Reading an antibody interface on a cupin domain, replacement by replacement

The surface this antibody covers combines a strand bearing exposed phenylalanines and a lysine with a neighbouring loop rich in glycines and acidic side chains. It belongs to a bacterial cupin domain-containing protein, and the binder is an Fv, the paired variable domains of a heavy chain (HC) and a light chain (LC). All structures and outcomes here come from computation, and none from experiment.

Target sequence: MIPIISAHSAKGAFFKVLATTEKSQVAVMTLEPGEDSGEGDIHTGDQVIYILEGEARVVVKDEEGIARKGDVTVIPAQSPHRIYNNVGATLFFLSFYSSPEY

Starting binder: VH: EVQLVQSGAEVKKPGESLKISCKGSGYIFTWYSIHWVRQAPGQRLEWMGSIKAENGEPAYNQKFKDRFVFSLDTSVSTAYLQISSLKAEDTAVYYCARAQLRVMAYWGQGTTVTVSS VL: DIQMTQSPSSVSASVGDRVTITCSASQGIKWGVNWYQQKPGKAPKLLIYHLDNLQSGVPSRFSGSGSGTDFTLTISSLQPEDFATYYCQYQKREVATFGGGTKLEIK

The two are predicted to dock like this:
Amino acid sequence: MIPIISAHSAKGAFFKVLATTEKSQVAVMTLEPGEDSGEGDIHTGDQVIYILEGEARVVVKDEEGIARKGDVTVIPAQSPHRIYNNVGATLFFLSFYSSPEY
Amino acid sequence: EVQLVQSGAEVKKPGESLKISCKGSGYIFTWYSIHWVRQAPGQRLEWMGSIKAENGEPAYNQKFKDRFVFSLDTSVSTAYLQISSLKAEDTAVYYCARAQLRVMAYWGQGTTVTVSS
Amino acid sequence: DIQMTQSPSSVSASVGDRVTITCSASQGIKWGVNWYQQKPGKAPKLLIYHLDNLQSGVPSRFSGSGSGTDFTLTISSLQPEDFATYYCQYQKREVATFGGGTKLEIK
Repeated sequence: MIPIISAHSAKGAFFKVLATTEKSQVAVMTLEPGEDSGEGDIHTGDQVIYILEGEARVVVKDEEGIARKGDVTVIPAQSPHRIYNNVGATLFFLSFYSSPEY
Repeated sequence: EVQLVQSGAEVKKPGESLKISCKGSGYIFTWYSIHWVRQAPGQRLEWMGSIKAENGEPAYNQKFKDRFVFSLDTSVSTAYLQISSLKAEDTAVYYCARAQLRVMAYWGQGTTVTVSS
Repeated sequence: DIQMTQSPSSVSASVGDRVTITCSASQGIKWGVNWYQQKPGKAPKLLIYHLDNLQSGVPSRFSGSGSGTDFTLTISSLQPEDFATYYCQYQKREVATFGGGTKLEIK
């Protein structure tokens, strides 16, 4: 049985884990204007971020960039990072962790 | 692994002061807030406030805006709680915690403070 | 500021029972609450974060639910090691509020 999970049904939750397997974990995050992912962290595996709605300021180590709806960014393993919502709309994005982190 | 190690137990007299340390390791100290939580004997957890290690900006619970000061020394990855003019009612266990994803996932072991004549 | 009210303040139950503990917020909260377990002499331990995310290493008998102002921690089959005080907590940015706690005693 293949689980099919609605990511949008979890919109509004600050952080919600949707699925976890031995090697993969999928979660979503919702940030209101002026909020950020909180304390950034270093993950043991890679993290792929896909922007579902809004605009993110993505900070990785000493670099940063803007990701908008439809954009993908990959945060390599052991890279400190933090996600900010610096605009006036809700930011909603998906994170894929290769391997489970949470 | 993320660890928070607090300074040892303190026995003090009313009117004295003390400074509790909370040393973080296994993570980038300046990326996280440190929260301080008090628990008097037999009582509930009380959030005292937090400090952003990024810039030293504190946020105090109104109950703890007097006599309680949060500070940092980022060169040694350590947060401090200073309590002045100690009162018997300050007798408690004081915890530091590091927030992640807006939850206190990592806690120090606690520092027991006893204030008695 | 948001205030968190827990009930009951204490509960006695038998091993194997289903136990529910509730937490009410003074106003609607968007992201749910966190739940902690604290045993005597020990620091709190995170169980559930942001409503219903199970912390790694926490047994699946623990679950969280709720919406708006009312939130519940459920232990589906109580075990002897579950003797503890349970706290709900809400955190927004760098500000946090704990509930009053619920002591769980096993008969």

Binder residues carry HC or LC, and residues without a prefix are the target's. Numbering runs sequentially along each chain and follows no antibody scheme. Each round is compared with the parent sequence, the best design up to that point.

Q: Round 1 makes the replacement HC Tyr32→Asn in CDR-H1, where the tyrosine rests against Glu39 and Gly40 and hydrogen-bonds to the Gly40 backbone. Is binding predicted to stay intact?

A: Yes, essentially untouched. The asparagine keeps only the Glu39 contact, so the hold on Gly40 seems dispensable. The parent sequence stays.

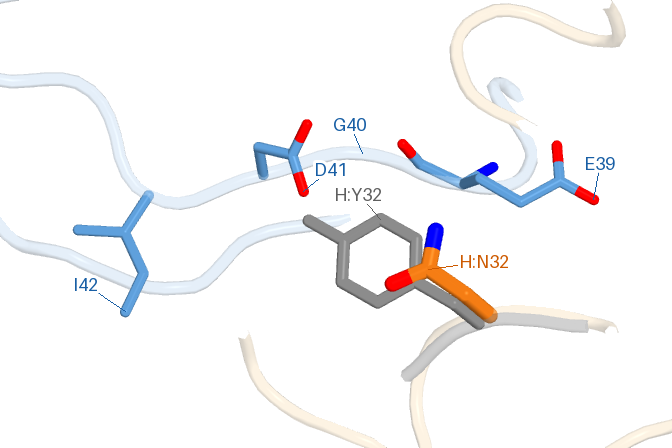
HC Tyr32→Asn beside Glu39, Gly40, Asp41 and Ile42, with the old side chain gray, the new one orange and target residues blue. Only one of the repeated predictions is pictured each time, with dashes for its possible hydrogen bonds; only those that persist from model to model count as bonds in the text.

Q: Round 2 pairs HC Arg98→Met with HC Leu101→Phe in CDR-H3. The arginine has no stable target contact, while the leucine nestles against Phe14, Phe15 and Tyr102. Is the prediction a stronger binder, a weaker binder or no change?

A: A much weaker binder is predicted, with no reliable placement on the target. A rigid ring may not fit the leucine's space, or the arginine may support the loop's shape. Both replacements are dropped.

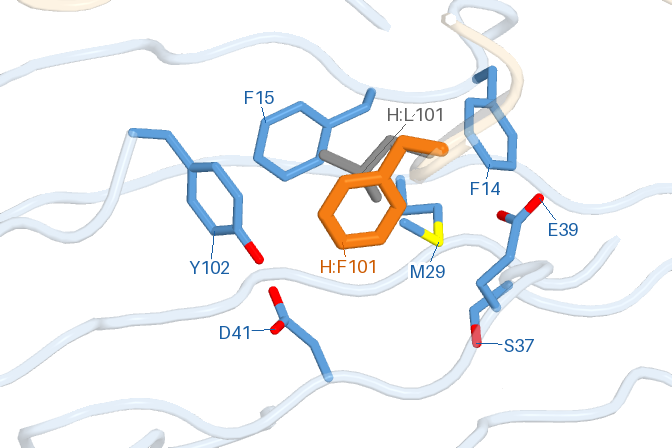
HC Leu101→Phe with target residues including Phe14, Phe15, Met29 and Tyr102.

Q: Round 3 combines HC Leu101→Tyr, LC Lys30→Tyr and LC Lys92→Tyr. The leucine sits in that aromatic patch, LC Lys30 in CDR-L1 forms a salt bridge with Glu32, and LC Lys92 in CDR-L3 has no lasting contact. Should we expect worse binding than the parent sequence?

A: Yes, far worse in the prediction, again without a dependable complex. A ring at HC 101 is a recurring suspect, but removing positive charges near an acidic loop could also be responsible. None is kept.

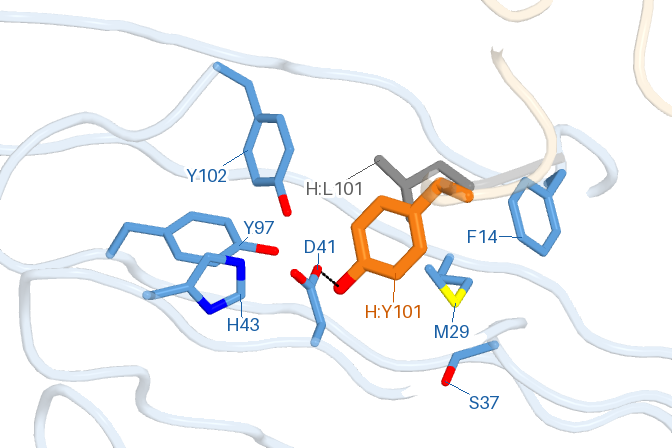
HC Leu101→Tyr with target residues including Phe14, Met29, Tyr97 and Tyr102.

Q: Round 4 tries LC His50→Met in CDR-L2, where the histidine leans on Phe14. Does predicted binding match, exceed or fall short of the parent's?

A: It matches it. Methionine reaches both Phe14 and Phe15, and the binder shifts, adding a backbone hydrogen bond between LC Asp52 and Lys16 while losing HC contacts with Glu39, Gly40 and Pro80. Gains and losses may cancel, and the histidine stays.

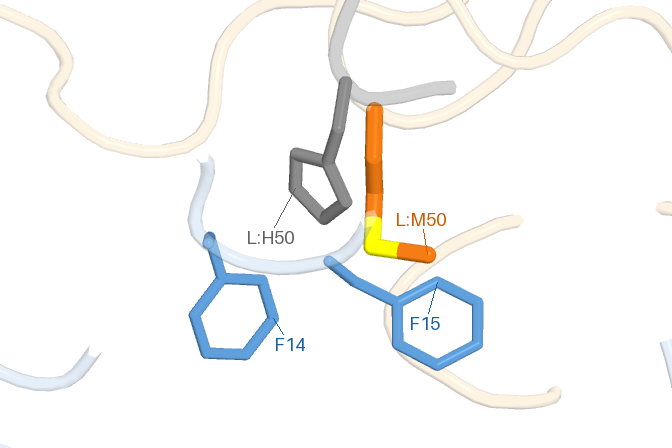
LC His50→Met next to Phe14 and Phe15.

Q: Round 5 makes HC Tyr32→Phe, removing the hydroxyl from the ring that contacts Glu39 and Gly40. Does modelled binding survive?

A: Yes, about unchanged. The phenylalanine lies against Gly40 and Asp41 without the hydrogen bond. Together with round 1, this suggests a tolerant position. Tyrosine is retained.

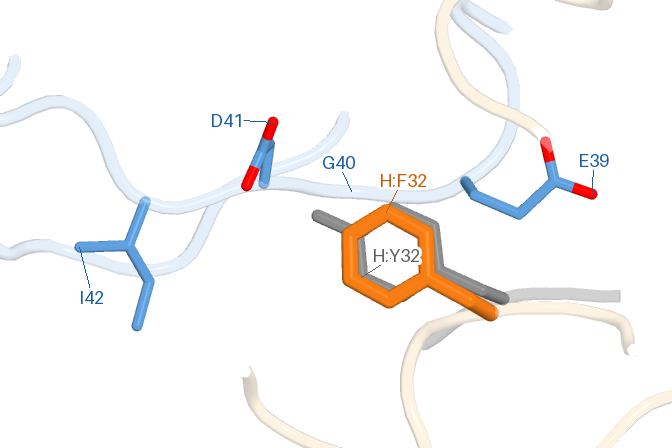
HC Tyr32→Phe beside Glu39, Gly40, Asp41 and Ile42.

Q: Round 6 tries LC Asp52→Asn in CDR-L2, where the aspartate forms a salt bridge with Lys16. Is predicted binding stronger, weaker or unchanged?

A: Unchanged. Asparagine hydrogen-bonds to Lys16 instead, so the charge pairing appears to add little. The parent sequence stands.

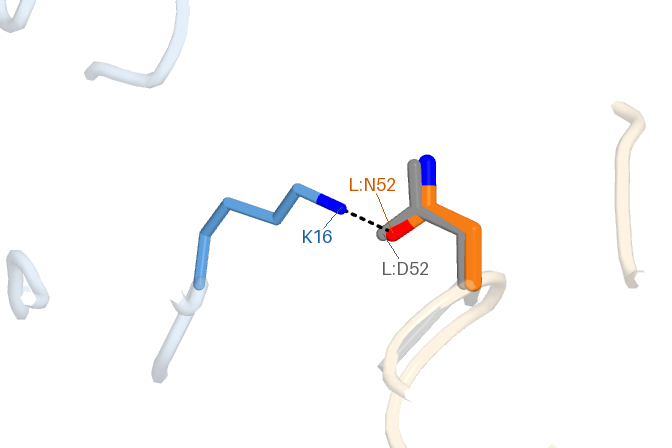
LC Asp52→Asn facing Lys16.

Q: Round 7 makes LC Lys30→Arg, replacing the lysine that pairs with Glu32. In deciding what to keep, should we expect this variant to bind worse?

A: No, it is predicted to bind better. The arginine still touches Glu32, but forms its salt bridge with Glu35 and hydrogen-bonds to the backbones of Gly12 and Thr30. HC Gln100 also settles against Tyr102. The likely advantage is the guanidinium group, which can serve several acceptors at once. This becomes the parent sequence.

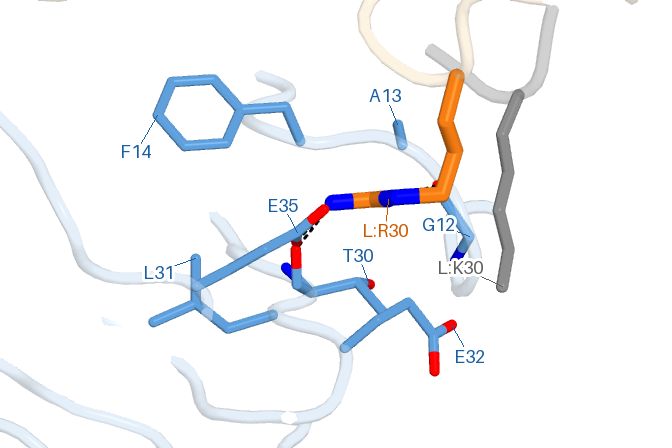
LC Lys30→Arg with target residues including Gly12, Thr30, Glu32 and Glu35.

Q: Round 8 tries HC Ser33→Thr in CDR-H1, where the serine hydrogen-bonds to Glu39. Is the variant predicted to retain, exceed or fall short of the parent's binding?

A: It retains it. Threonine preserves the bond, so either small hydroxyl side chain seems to serve. HC Tyr32 gains a hydrogen bond to Asp41, while LC Arg30 lets go of Thr30 and Glu32. Serine stays.

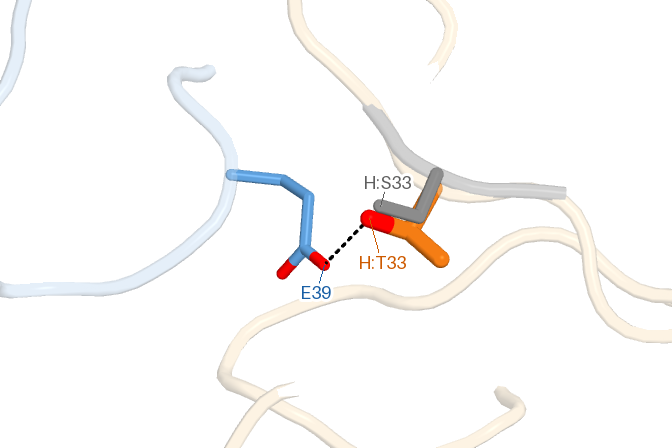
HC Ser33→Thr at Glu39, with the old binder superimposed on the new pose.

Q: Round 9 combines HC Ala99→Thr, HC Gln100→Glu and LC Arg30→Ser. In CDR-H3, the alanine has no consistent contact and the glutamine lies against Tyr102, while the arginine engages Gly12, Thr30, Glu32 and Glu35. Is binding expected to remain intact?

A: No, predicted binding is impaired. HC Thr99 hydrogen-bonds to Glu39 and HC Glu100 stays on Tyr102, but LC Ser30 only grazes Gly12 and Ala13. Losing the arginine's bonds while adding negative charge against an acidic surface may be the combined cost. The set is discarded.

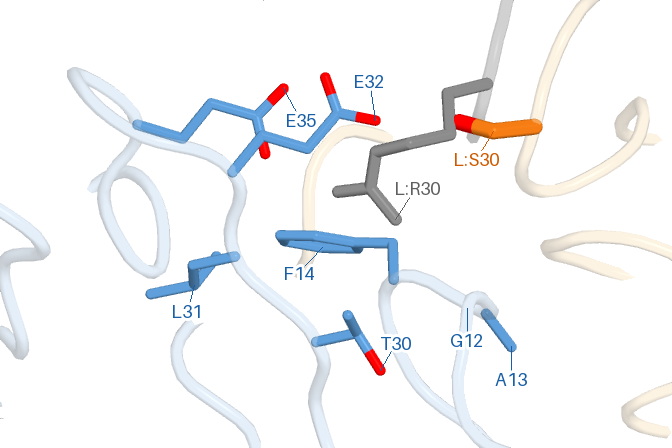
LC Arg30→Ser with target residues including Gly12, Ala13, Thr30 and Glu35.

Q: Round 10 pairs HC Trp31→Tyr with LC Arg30→Leu. In this parent, the CDR-H1 tryptophan contacts Ile42 and Gln78, and the arginine holds its polar network. Which predicted bin fits: stronger, weaker or no change?

A: Weaker, by a wide margin, and the model finds no convincing arrangement. Leucine may suit the arginine's polar surroundings poorly, though the tyrosine's share is unknown. Neither is kept.

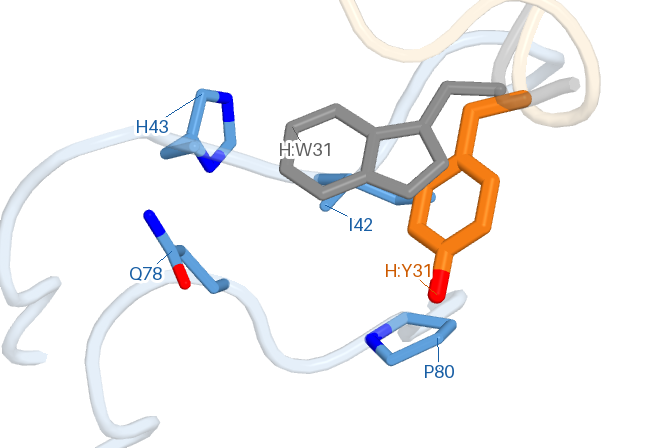
HC Trp31→Tyr near Ile42, His43, Gln78 and Pro80, with the variant overlaid on the earlier design's pose.

Q: Round 11 makes HC Leu101→Arg, where the leucine now touches Phe15 and Tyr102. Should this variant bind worse in the model?

A: No, about the same. The arginine lies along Phe15, Met29 and Tyr102, forms a salt bridge with Asp41 and hydrogen-bonds to Tyr97 and Tyr102. Meanwhile HC Gln100 loses Tyr102 and HC Arg102 loses its salt bridge to Asp36. The site accepts a long side chain, so if the earlier rings were at fault, rigidity is a likelier reason than size. Leucine stays.

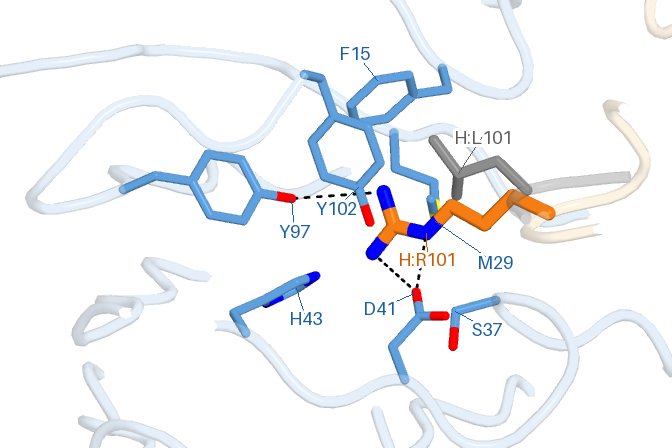
HC Leu101→Arg with target residues including Phe15, Met29, Asp41, Tyr97 and Tyr102.

Q: Round 12 combines HC Trp31→Ser, HC Arg102→Ile and LC Arg30→Ser. The tryptophan contacts Ile42 and Gln78, the CDR-H3 arginine touches Phe14 and bonds with Asp36, and LC Arg30 bridges Glu35 and nearby backbone. Does predicted binding equal, exceed or fall short of the parent's?

A: It roughly equals it. Both serines merely brush the target, while the isoleucine meets Phe14 and Gly38. LC Lys92 gains a salt bridge to Glu35, the HC Ser33 backbone bonds to Glu39, and LC Glu94 no longer sits near the like charge of Glu39. These changes may offset the losses, so LC Arg30 is not indispensable in every setting. The parent sequence stays.

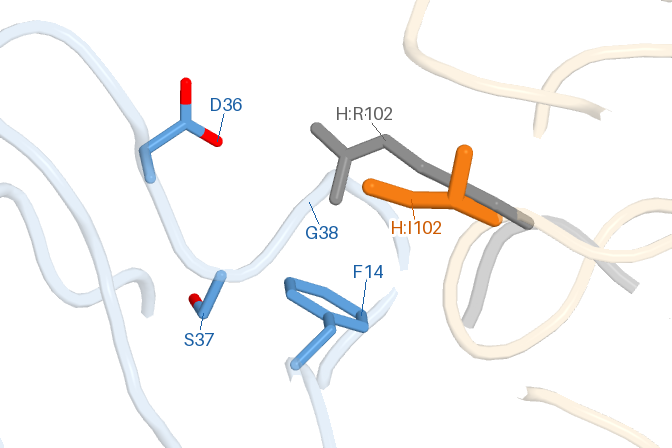
HC Arg102→Ile beside Phe14, Asp36, Ser37 and Gly38.

Q: Round 13 pairs HC Arg102→Val with LC Asp52→Gly, replacing the salt-bridge partners of Asp36 and Lys16 respectively. Does predicted binding hold up?

A: Yes, it hardly moves. Valine just skims Gly38, and glycine just skims Lys16. LC Lys92 pairs with Glu35 and LC Arg93 with Asp36, so CDR-L3 may be compensating at the acidic loop. Neither replacement is adopted.

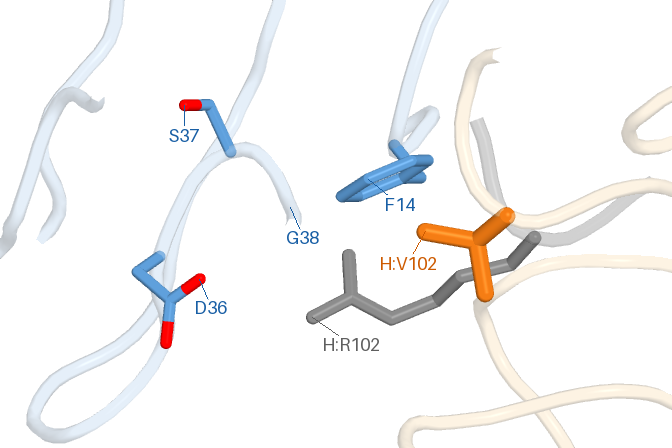
HC Arg102→Val beside Phe14, Asp36, Ser37 and Gly38.

Q: Round 14 pairs HC Arg102→Gln with LC Arg93→Tyr. The HC arginine contacts Phe14 and Asp36, while the CDR-L3 arginine has only a glancing contact with Asp36. Is the prediction stronger, weaker or no change?

A: A much stronger binder is predicted. Glutamine keeps the Phe14 contact, and tyrosine hydrogen-bonds to the Asp36 backbone. The LC Lys92 salt bridge to Glu35 and the HC Ser33 backbone bond to Glu39 appear too, but both also arose in round 12 without a net gain. The tyrosine may fit this loop especially well once the HC arginine is gone, though neither replacement is tested alone. Both enter the parent sequence.

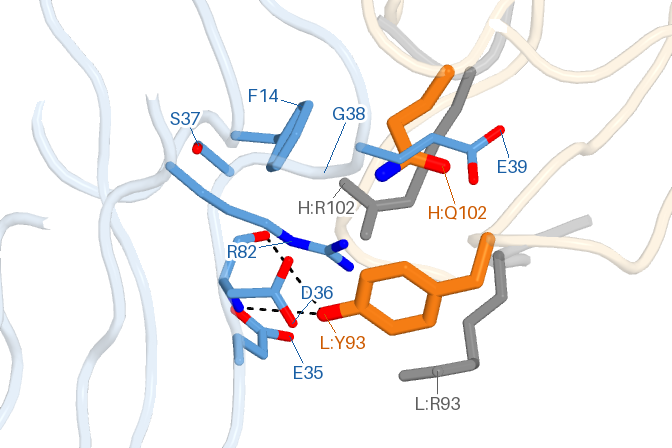
HC Arg102→Gln and LC Arg93→Tyr with target residues including Phe14, Glu35, Asp36 and Gly38.

Q: Round 15 tries LC Trp31→Val in CDR-L1, where the tryptophan lies against Phe14 and Glu35 and hydrogen-bonds to Glu35. Should we expect worse binding than the parent sequence?

A: Yes, the prediction is worse. Valine touches only Phe14, and LC Lys92 loses its salt bridge to Glu35. The indole probably matters because it offers both a broad face and an NH donor. Tryptophan stays.

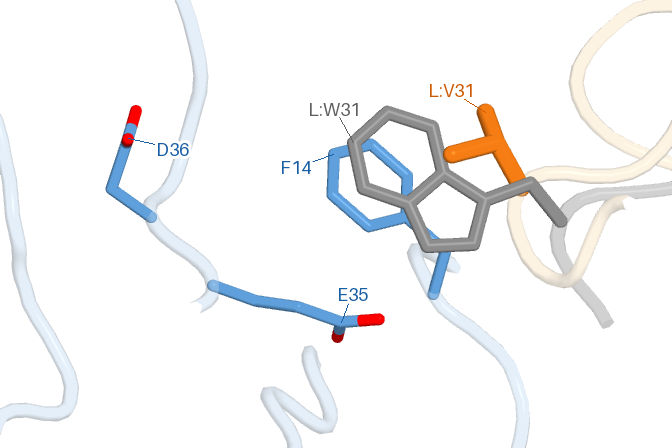
LC Trp31→Val beside Phe14, Glu35 and Asp36.

Q: Round 16 combines LC Trp31→Phe, LC Asp52→Glu and LC Tyr93→Pro. The old residues bond to Glu35, Lys16 and the Asp36 backbone, respectively. Does modelled binding retain, exceed or fall short of the parent's level?

A: It falls far short. Phenylalanine covers Phe14 and Glu35 but cannot donate the hydrogen bond, glutamate touches Lys16 without a salt bridge, and proline makes no stable contact. LC Arg30 moves against Glu35, while LC Lys92 loses it. Since LC 52 has been tolerant, a loosened grip on Glu35 and Asp36 is the likelier cause, though this is not isolated. All are dropped.

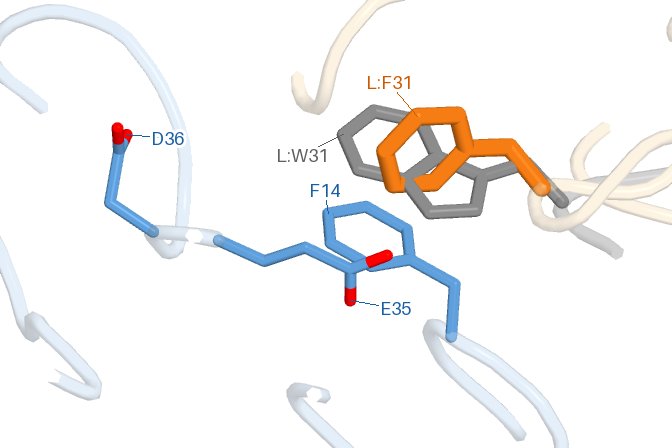
LC Trp31→Phe beside Phe14, Glu35 and Asp36.

Q: Round 17 combines HC Trp31→Phe, HC Lys52→Phe and HC Val103→Thr. The tryptophan now rests on Gly40 and Pro80, the CDR-H2 lysine scarcely reaches Glu39, and the CDR-H3 valine has no regular contact. Is binding predicted to stay intact?

A: Yes, and predicted binding improves. HC Phe31 sits against Ile42 and Pro80 with a backbone-to-backbone hydrogen bond to Gly40, HC Phe52 lies against Glu39, and HC Thr103 stays clear of the target. HC Tyr32 gains Ile42, while HC Ser33 loses its backbone bond to Glu39. A closer fit around this end of the loop is plausible, but no single replacement can be credited. All are carried forward.

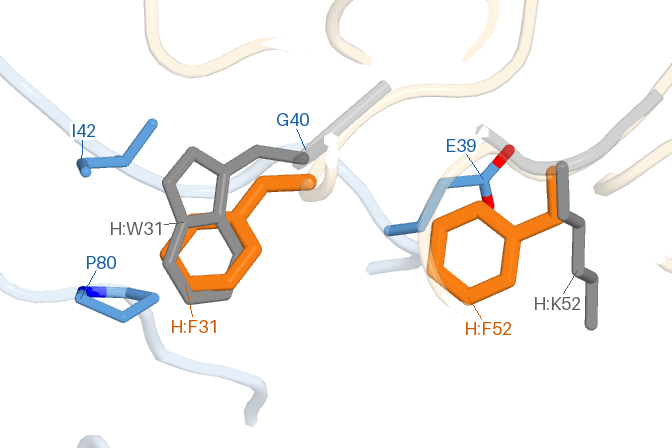
HC Trp31→Phe and HC Lys52→Phe with Glu39, Gly40, Ile42 and Pro80.

That variant is the best design overall, with a confidently modelled interface and far better predicted binding than the start. It carries HC Trp31→Phe, HC Lys52→Phe, HC Arg102→Gln, HC Val103→Thr, LC Lys30→Arg and LC Arg93→Tyr.

Final binder: VH: EVQLVQSGAEVKKPGESLKISCKGSGYIFTFYSIHWVRQAPGQRLEWMGSIFAENGEPAYNQKFKDRFVFSLDTSVSTAYLQISSLKAEDTAVYYCARAQLQTMAYWGQGTTVTVSS VL: DIQMTQSPSSVSASVGDRVTITCSASQGIRWGVNWYQQKPGKAPKLLIYHLDNLQSGVPSRFSGSGSGTDFTLTISSLQPEDFATYYCQYQKYEVATFGGGTKLEIK

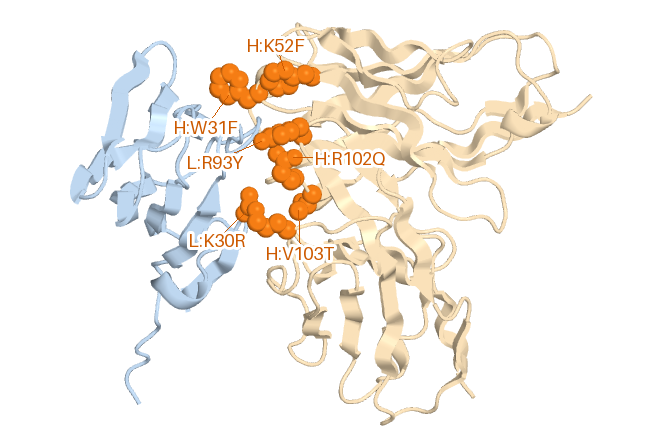
The whole final complex, with the target pale blue, the binder pale orange and side chains that differ from the start as orange spheres.

What does this target want? The predictions favor hydrogen-bond donors around Glu35 and Asp36. Arginine at LC 30 and tryptophan at LC 31 have the clearest support, each from a single replacement. Tyrosine at LC 93 with glutamine at HC 102 is favored as a pair, with LC Lys92 reaching Glu35 alongside them.

On Phe14, Phe15 and Tyr102, the predictions favor a non-aromatic side chain with some flexibility at HC 101, either leucine or arginine. From Glu39 to Ile42 and at Pro80, they favor phenylalanines at HC 31 and HC 52, tested only together with HC Thr103. HC 32, HC 33, LC 50 and LC 52 tolerate the single replacements tried.

The predictions argue against shrinking LC Trp31. With less certainty, because the replacements came in groups, they also warn against rings at HC 101, leucine or tyrosine at LC 30, proline at LC 93 and added negative charge in CDR-H3. Extra salt bridges alone are not enough to raise predicted binding, and the favored designs also fit closely against the backbone of the target's acidic loop.